# A minibinder against ribosome-binding factor A

An arginine on a helix of bacterial ribosome-binding factor A sat where both helices of this 65-residue minibinder could reach it. The site extended across neighbouring strands to the target's C-terminal helical region. All structures and binding outcomes here were predicted from models of the interface, and none was measured.

Target sequence: MATTFRADRAAEAIRMSISKALREDINDPTLQEVTITKVEVTHDLSYARLYFTVMGDDQIVARNEALAGFTRAMPFLRSRVGEEVPLRSVPELGFKYDKGIENAMRLEEIFAELPELRKD

Starting binder: MSREEILKKLRELFSEYSSSLKTIQKNLSDFFGIMSPRKKSFDQFLIRILQRVIRRIEKLIKRLE

Here is the predicted structure of the unmutated complex.
Amino acid sequence: MATTFRADRAAEAIRMSISKALREDINDPTLQEVTITKVEVTHDLSYARLYFTVMGDDQIVARNEALAGFTRAMPFLRSRVGEEVPLRSVPELGFKYDKGIENAMRLEEIFAELPELRKD
Amino acid sequence: MSREEILKKLRELFSEYSSSLKTIQKNLSDFFGIMSPRKKSFDQFLIRILQRVIRRIEKLIKRLE
Repeated sequence: MATTFRADRAAEAIRMSISKALREDINDPTLQEVTITKVEVTHDLSYARLYFTVMGDDQIVARNEALAGFTRAMPFLRSRVGEEVPLRSVPELGFKYDKGIENAMRLEEIFAELPELRKD
Repeated sequence: MSREEILKKLRELFSEYSSSLKTIQKNLSDFFGIMSPRKKSFDQFLIRILQRVIRRIEKLIKRLE
């Protein structure tokens, strides 16, 4: 319970720090249209996984370019988290594409085309 | 898939999409003043999609219970 609250607080602070850096400090074009959709932090606060989606015509290309962009930006992002998030040590950061958001768009298209869902 | 497996999957999706919606809404609220119009539009679009999908998943769950 207490460890979960610390991980949740850390996740929220990391979301804030990373999202701010993406908007204010990072000029990499592959990261300009990235949206962070979820942040999970391990119970020992050693690792943070950040899920993202990205605007792009080809989702596979856009995802791979954003992942490369995050790799290039990693030292800067970790430094910013270290400055802004009050943790004894800076967690390792991992970025993962949010397939669930892509699936949500597909589900919405299916729902919109099915007359039986409109009847009920 | 069985009815029970469908319900389990729908409840998992409901929970996950609700969490993502909250995160995106927080991002939009926190950074609205420094976001480009294009980025605002994209985040607002994501919010709309998630709200509609969540609502329909909820209806499906209630029909199958």

Each mutant was built on, and compared with, the running best, which was initially the starting binder.

## 1. N27S

Binder N27, in helix 1, hydrogen-bonded to target R15, S19 and the backbone of I36. With N27S, predicted affinity roughly matched the running best, and the replacement was not kept. Serine retained only the bond to R15, suggesting that the rest of this network was dispensable.

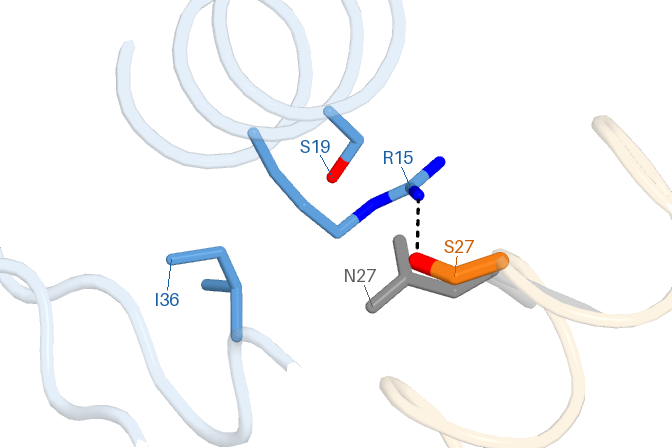
N27S beside target R15, S19 and I36, with the old side chain gray, the new one orange and target residues blue. Throughout, dashed lines are the polar contacts of just the one model drawn; the text follows the consensus of the predictions, so the two can differ.

## 2. K39Y

Binder K39, in helix 2, lay against target E33 and the like-charged R23, and hydrogen-bonded to T35 and the V34 backbone. Relative to the running best, K39Y lowered computed affinity. Tyrosine met target R23 and Q32 and bonded to the L31 backbone, while binder D43 gained a salt bridge with R23. The bulky ring may have fitted poorly enough to outweigh relief of the charge repulsion.

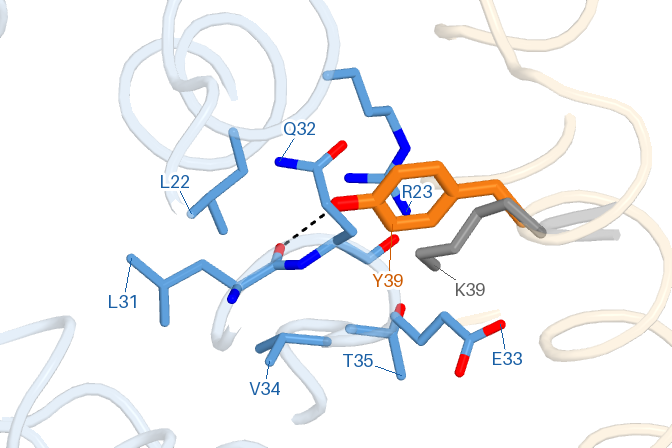
K39Y among target R23, L31, Q32, E33, V34 and T35.

## 3. Y17D

Binder Y17, in helix 1, rested on target G100 and A104 and hydrogen-bonded to their backbone. Applied to this binder, Y17D was predicted to be severely detrimental. The mutant could not be placed reliably on the target. Glycine and alanine leave a shallow surface that a ring can cover, and a short, charged aspartate probably could not do the same.

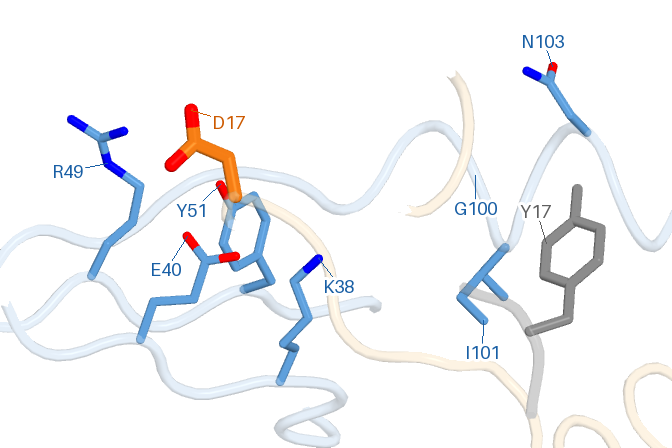
Y17D laid onto the earlier design's pose, near target G100, I101 and N103.

## 4. K26W

Binder K26, in helix 1, formed a salt bridge with target E12. Introducing K26W reduced predicted affinity. Tryptophan lay against target E12 and R15, but the ionic pairing was gone. On this charged stretch of helix, a complementary charge was apparently worth more than a large aromatic surface.

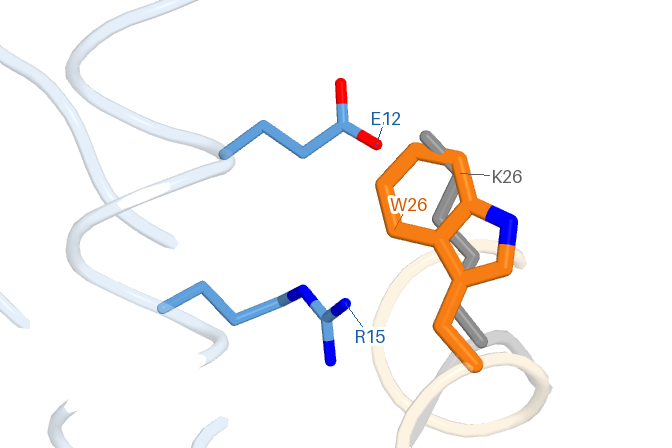
K26W beside target E12 and R15.

## 5. Y17F and R56Q

Binder Y17 covered target G100 and A104, while R56, in helix 2, leaned on target F111. With Y17F and R56Q together, modelled affinity increased, and this mutant became the running best.

Phenylalanine gave up the backbone hydrogen bonds, stayed on G100 and A104, and reached target L107, as did binder V53. Glutamine kept the F111 contact. Given the aspartate result, the ring at 17 seemed to matter more than its hydroxyl, although the gain could not be assigned to either replacement alone.

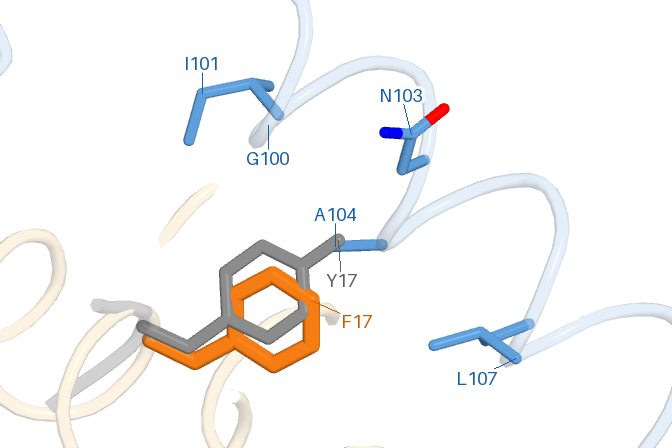
Y17F against target G100, A104 and L107.

## 6. N27D and R38L

Binder N27 now bonded to target R15 and the I36 backbone. Binder R38, in helix 2, paired with target E33 and touched M55. Relative to the running best, N27D with R38L lowered expected affinity sharply, and no dependable binding arrangement emerged. Aspartate lacks asparagine's hydrogen-bond donor, and leucine cannot form a salt bridge. This mutant alone could not show which change mattered.

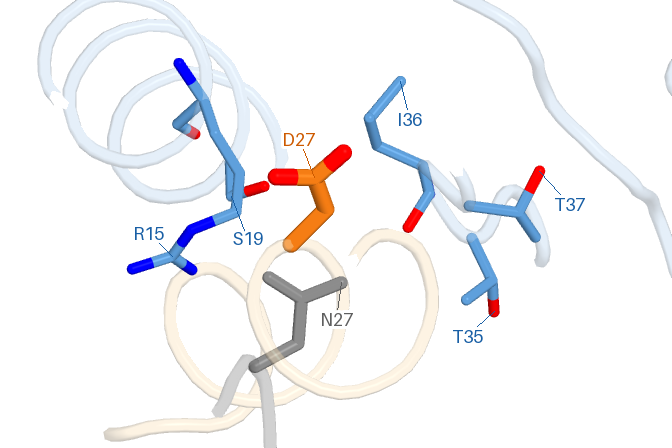
N27D laid onto the earlier design's pose, near target R15, S19 and I36.

## 7. D30E and F31N

In helix 1, binder D30 paired with target R15 and touched M16, close to the like-charged E12. Binder F31 lay across target M16, S19 and K20. Together, D30E and F31N were predicted to be beneficial, and both were carried into the running best.

Glutamate kept aspartate's contacts, while asparagine met target R23 instead of the ring's former partners. Binder T23 and K26 gained contact with target R15, and N27 recovered its bond to S19. The helix may have settled better with a longer acid, a smaller polar neighbour, or both.

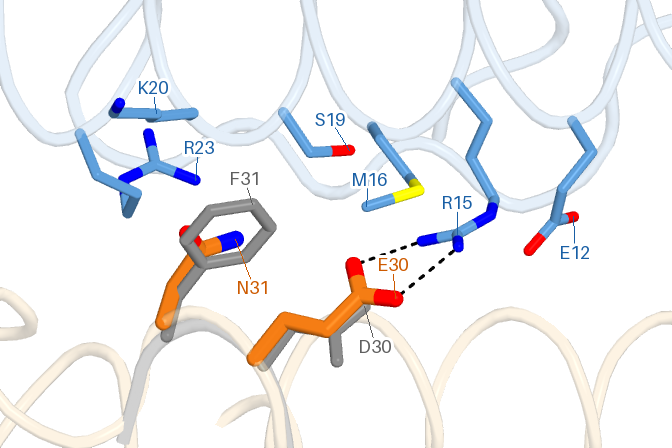
D30E and F31N alongside target E12, R15, M16, S19, K20 and R23.

## 8. I24M

Binder I24, in helix 1, sat on target T35 and T37 in a strand. Introducing I24M greatly weakened predicted binding. Methionine reached T37 but not T35, and binder K26 and E30 lost their contacts with target R15 and M16, respectively. Compact, branched isoleucine probably seated the helix on the threonines in a way that a flexible chain could not.

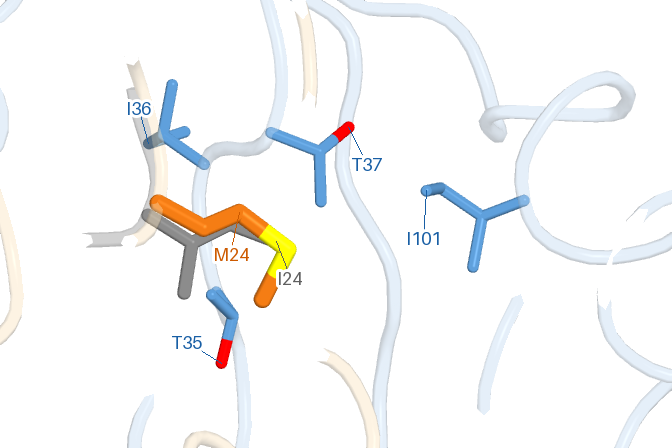
I24M over target T35, I36 and T37.

## 9. N31L

Binder N31 rested against target R23. With N31L, computed affinity decreased relative to the running best. Leucine returned to target M16, S19 and K20, where phenylalanine had been, and binder N27 lost its bond to S19. Both hydrophobic residues thus occupied the same patch in less favoured designs, suggesting that a small polar side chain suited this position better.

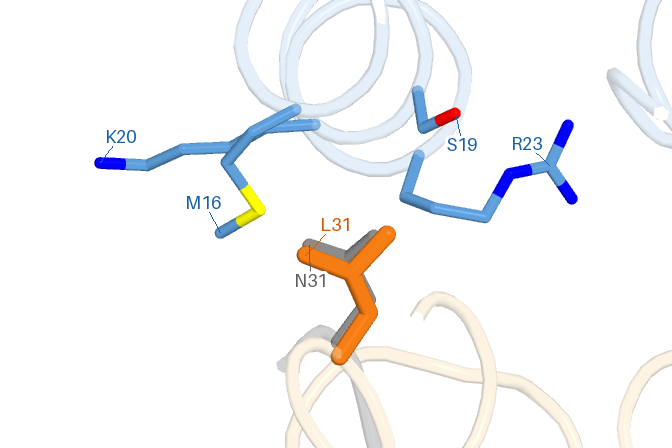
N31L near target M16, S19, K20 and R23.

## 10. R38L

In the running best, binder R38 touched target M55, though its earlier salt bridge with E33 was absent. R38L alone lowered predicted affinity by a large margin. Leucine still met M55, while binder K39 lost its packing against target E33 and V34.

These contacts did not fully explain so large a drop, but a positive charge near E33 may have mattered even without a steady pairing. R38L could therefore have accounted for mutant 6, leaving the effect of N27D unknown.

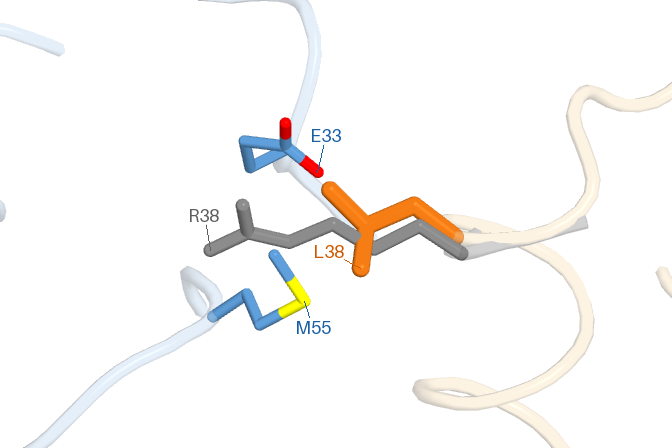
R38L beside target E33 and M55.

## 11. K39Q

Binder K39 still sat near the positive target R23, touched E33 and V34, and bonded to T35 and the V34 backbone. K39Q was predicted to benefit binding, and the mutant became the running best.

Glutamine lay against target R23 and bonded to the Q32 backbone, and binder D43 formed a salt bridge with R23. Tyrosine had also removed the repulsion and allowed that bridge, so neutrality was not enough. Glutamine's advantage probably lay in being slender and flexible as well.

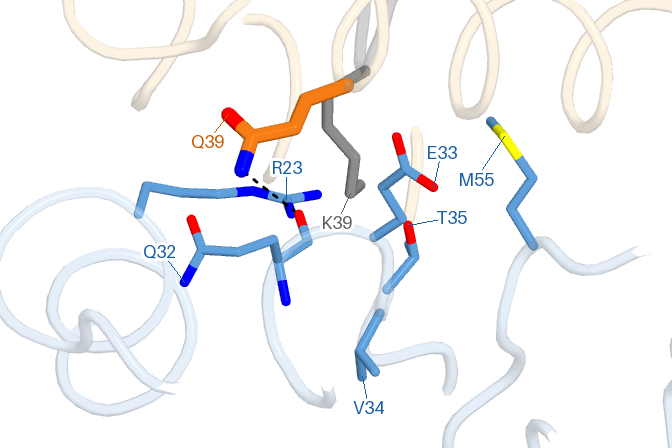
K39Q among target R23, Q32, E33, V34 and T35.

## 12. D43S and I49M

In helix 2, binder D43 paired with target R23 and bonded to T35, while I49 touched target M105 and E108. Introducing D43S and I49M left modelled affinity about the same, and neither was adopted. Serine only grazed R23 and T35, and methionine shifted to A104 and M105. Either the salt bridge contributed little or the methionine compensated for its loss.

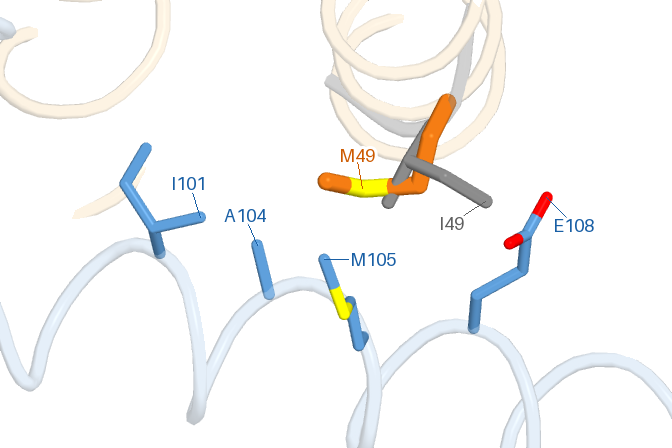
I49M near target I101, A104, M105 and E108.

## 13. R52T and K59E

Further along helix 2, binder R52 formed a salt bridge with target E108, and K59 brushed target L117. With R52T and K59E, predicted affinity was close to that of the running best, which stayed in place. Threonine still touched E108, and glutamate found no lasting partner. The bridge appeared expendable in this combination, perhaps because water competes well for exposed charges.

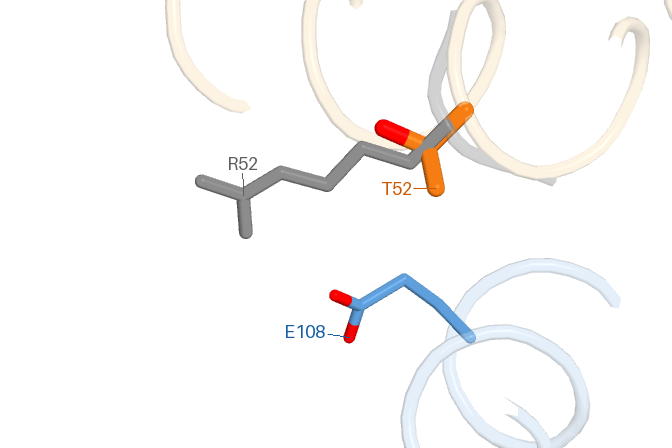
R52T beside target E108.

## 14. F42W

Binder F42, in helix 2, covered target T53, V54 and M55 at the end of a strand. F42W neither clearly raised nor lowered expected affinity and was not retained. Tryptophan kept V54 and M55, exchanged T53 for M105, and hydrogen-bonded to target T35 and the E33 backbone. The patch seemed to accommodate either ring, with no net reward for the added bonds.

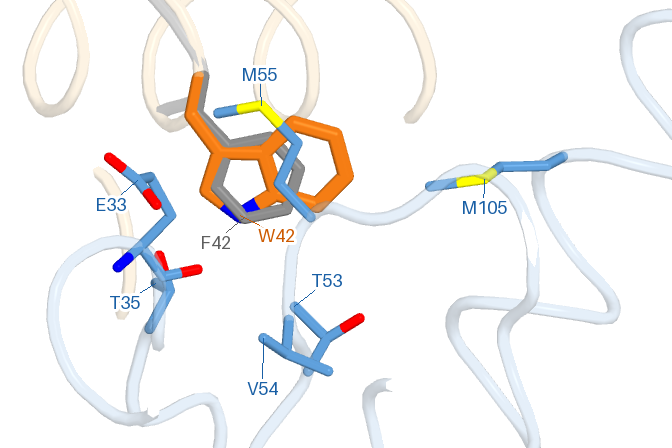
F42W among target E33, T35, T53, V54, M55 and M105.

## 15. E30K and I57T

Binder E30 paired with target R15 and touched M16, while I57, in helix 2, only skimmed target F111. The combination of E30K and I57T was predicted to be strongly detrimental. Lysine kept just a faint contact with M16, and threonine had no steady target partner. Reversing the charge beside R15 was a plausible cause, but the polar replacement at 57 could also have weakened the binder's own packing.

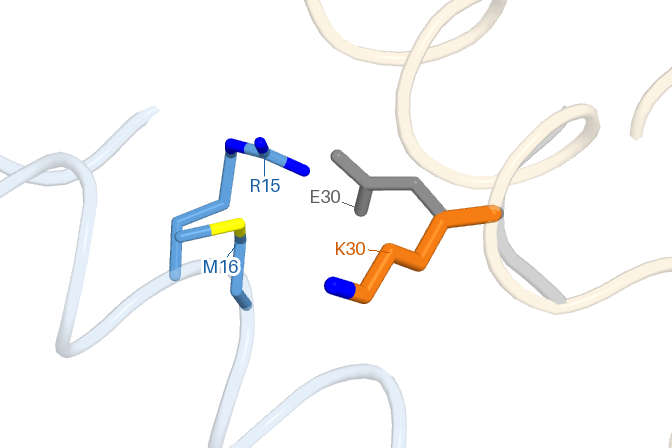
E30K near target R15 and M16.

## 16. I24Q and F45L

Binder I24 sat on target T35 and T37, and F45, in helix 2, lightly touched target M105. Introducing I24Q and F45L cut computed affinity steeply. Glutamine touched T37 and bonded to T35 and the I36 backbone, while leucine grazed target M55. Binder T23 and K26 lost contact with target R15. As with methionine, an unbranched chain at 24 may have unsettled helix 1, though F45L could have shared the blame.

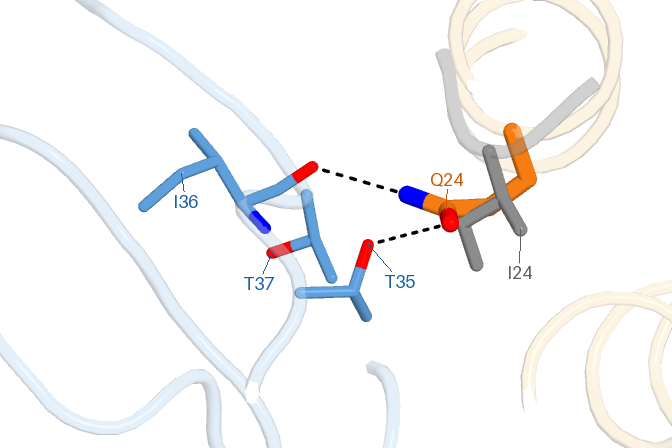
I24Q over target T35, I36 and T37.

## 17. E30F and L60Y

Binder E30 held its salt bridge with target R15, and L60, late in helix 2, lay against target F111 and L117. With E30F and L60Y, predicted affinity decreased. Phenylalanine touched target M16 and K20 without replacing the bridge, and tyrosine kept F111 but lost L117. The result was again consistent with a preference for an acid at 30, although neither replacement was tested alone.

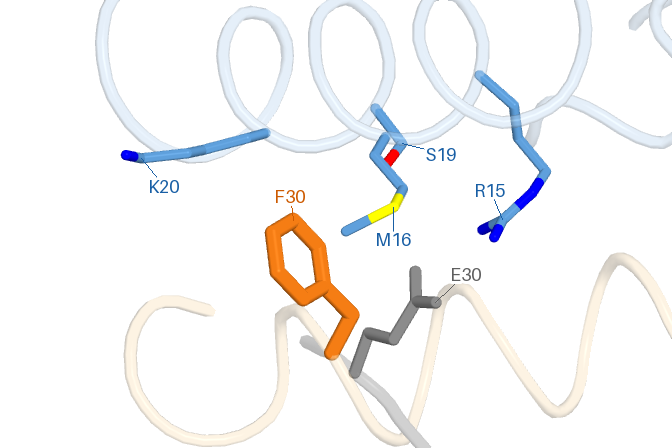
E30F near target R15, M16, S19 and K20.

## 18. L13I and Q56G

Binder L13, in helix 1, brushed target L107. Binder Q56 touched target F111 and L117 and bonded to the L117 backbone. L13I with Q56G left modelled affinity roughly unchanged, and the running best stood. Isoleucine made no persistent contact and glycine only grazed F111 and L117, while binder K59 settled against L117. That neighbour may have made up for the missing side chain.

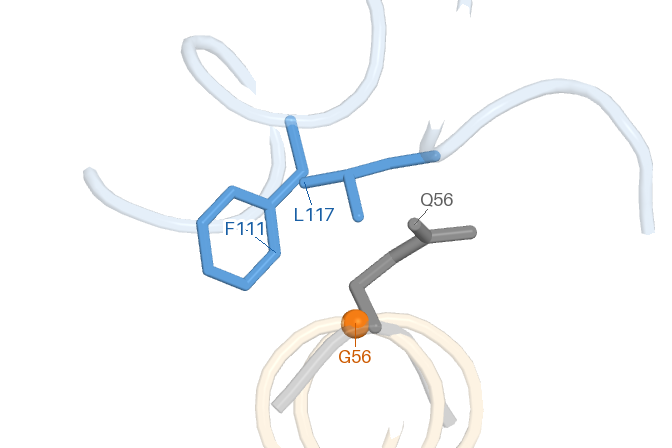
Q56G beside target F111 and L117.

## What the predictions favour

The best design overall was mutant 11, carrying Y17F, D30E, F31N, K39Q and R56Q. It was predicted to bind far better than the starting binder, with a confidently modelled interface.

Final binder: MSREEILKKLRELFSEFSSSLKTIQKNLSENFGIMSPRQKSFDQFLIRILQRVIRQIEKLIKRLE

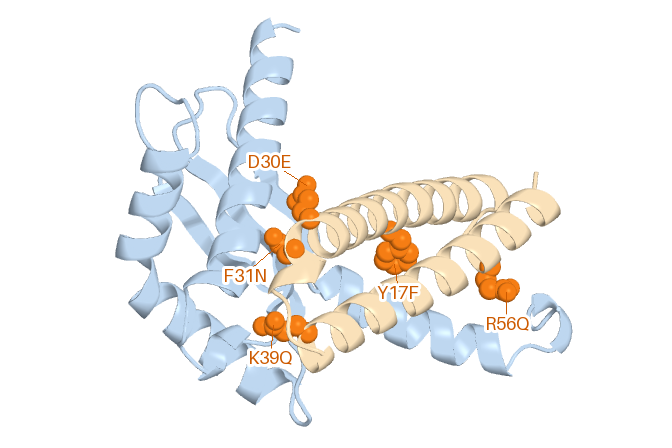
The final complex, with the target pale blue, the binder pale orange and side chains that differ from the start shown as orange spheres.

On binder helix 1, the predictions favoured an aromatic ring at 17 over target A104 and L107, and branched isoleucine at 24 on target T35 and T37. Along the target's charged helix, they favoured lysine at 26 for E12, a small polar residue at 31 near R23 and, on evidence from paired replacements only, an acid at 30 for R15.

On binder helix 2, they favoured arginine at 38 near target E33 and M55, and slender, neutral glutamine at 39 beside target R23. Either phenylalanine or tryptophan served at 42. Binder L46, L50 and V53 supplied further hydrophobic contact but were never varied. Position 27 tolerated serine, and 43, 49, 52 and 56 tolerated paired replacements.

The clearest things to avoid were aspartate at 17, methionine at 24 and leucine at 38, followed by tryptophan at 26, leucine at 31 and tyrosine at 39. On this target, predicted binding generally gained nothing from added hydrophobic bulk against charged surfaces, and seemed to depend more on matching local shape and charge.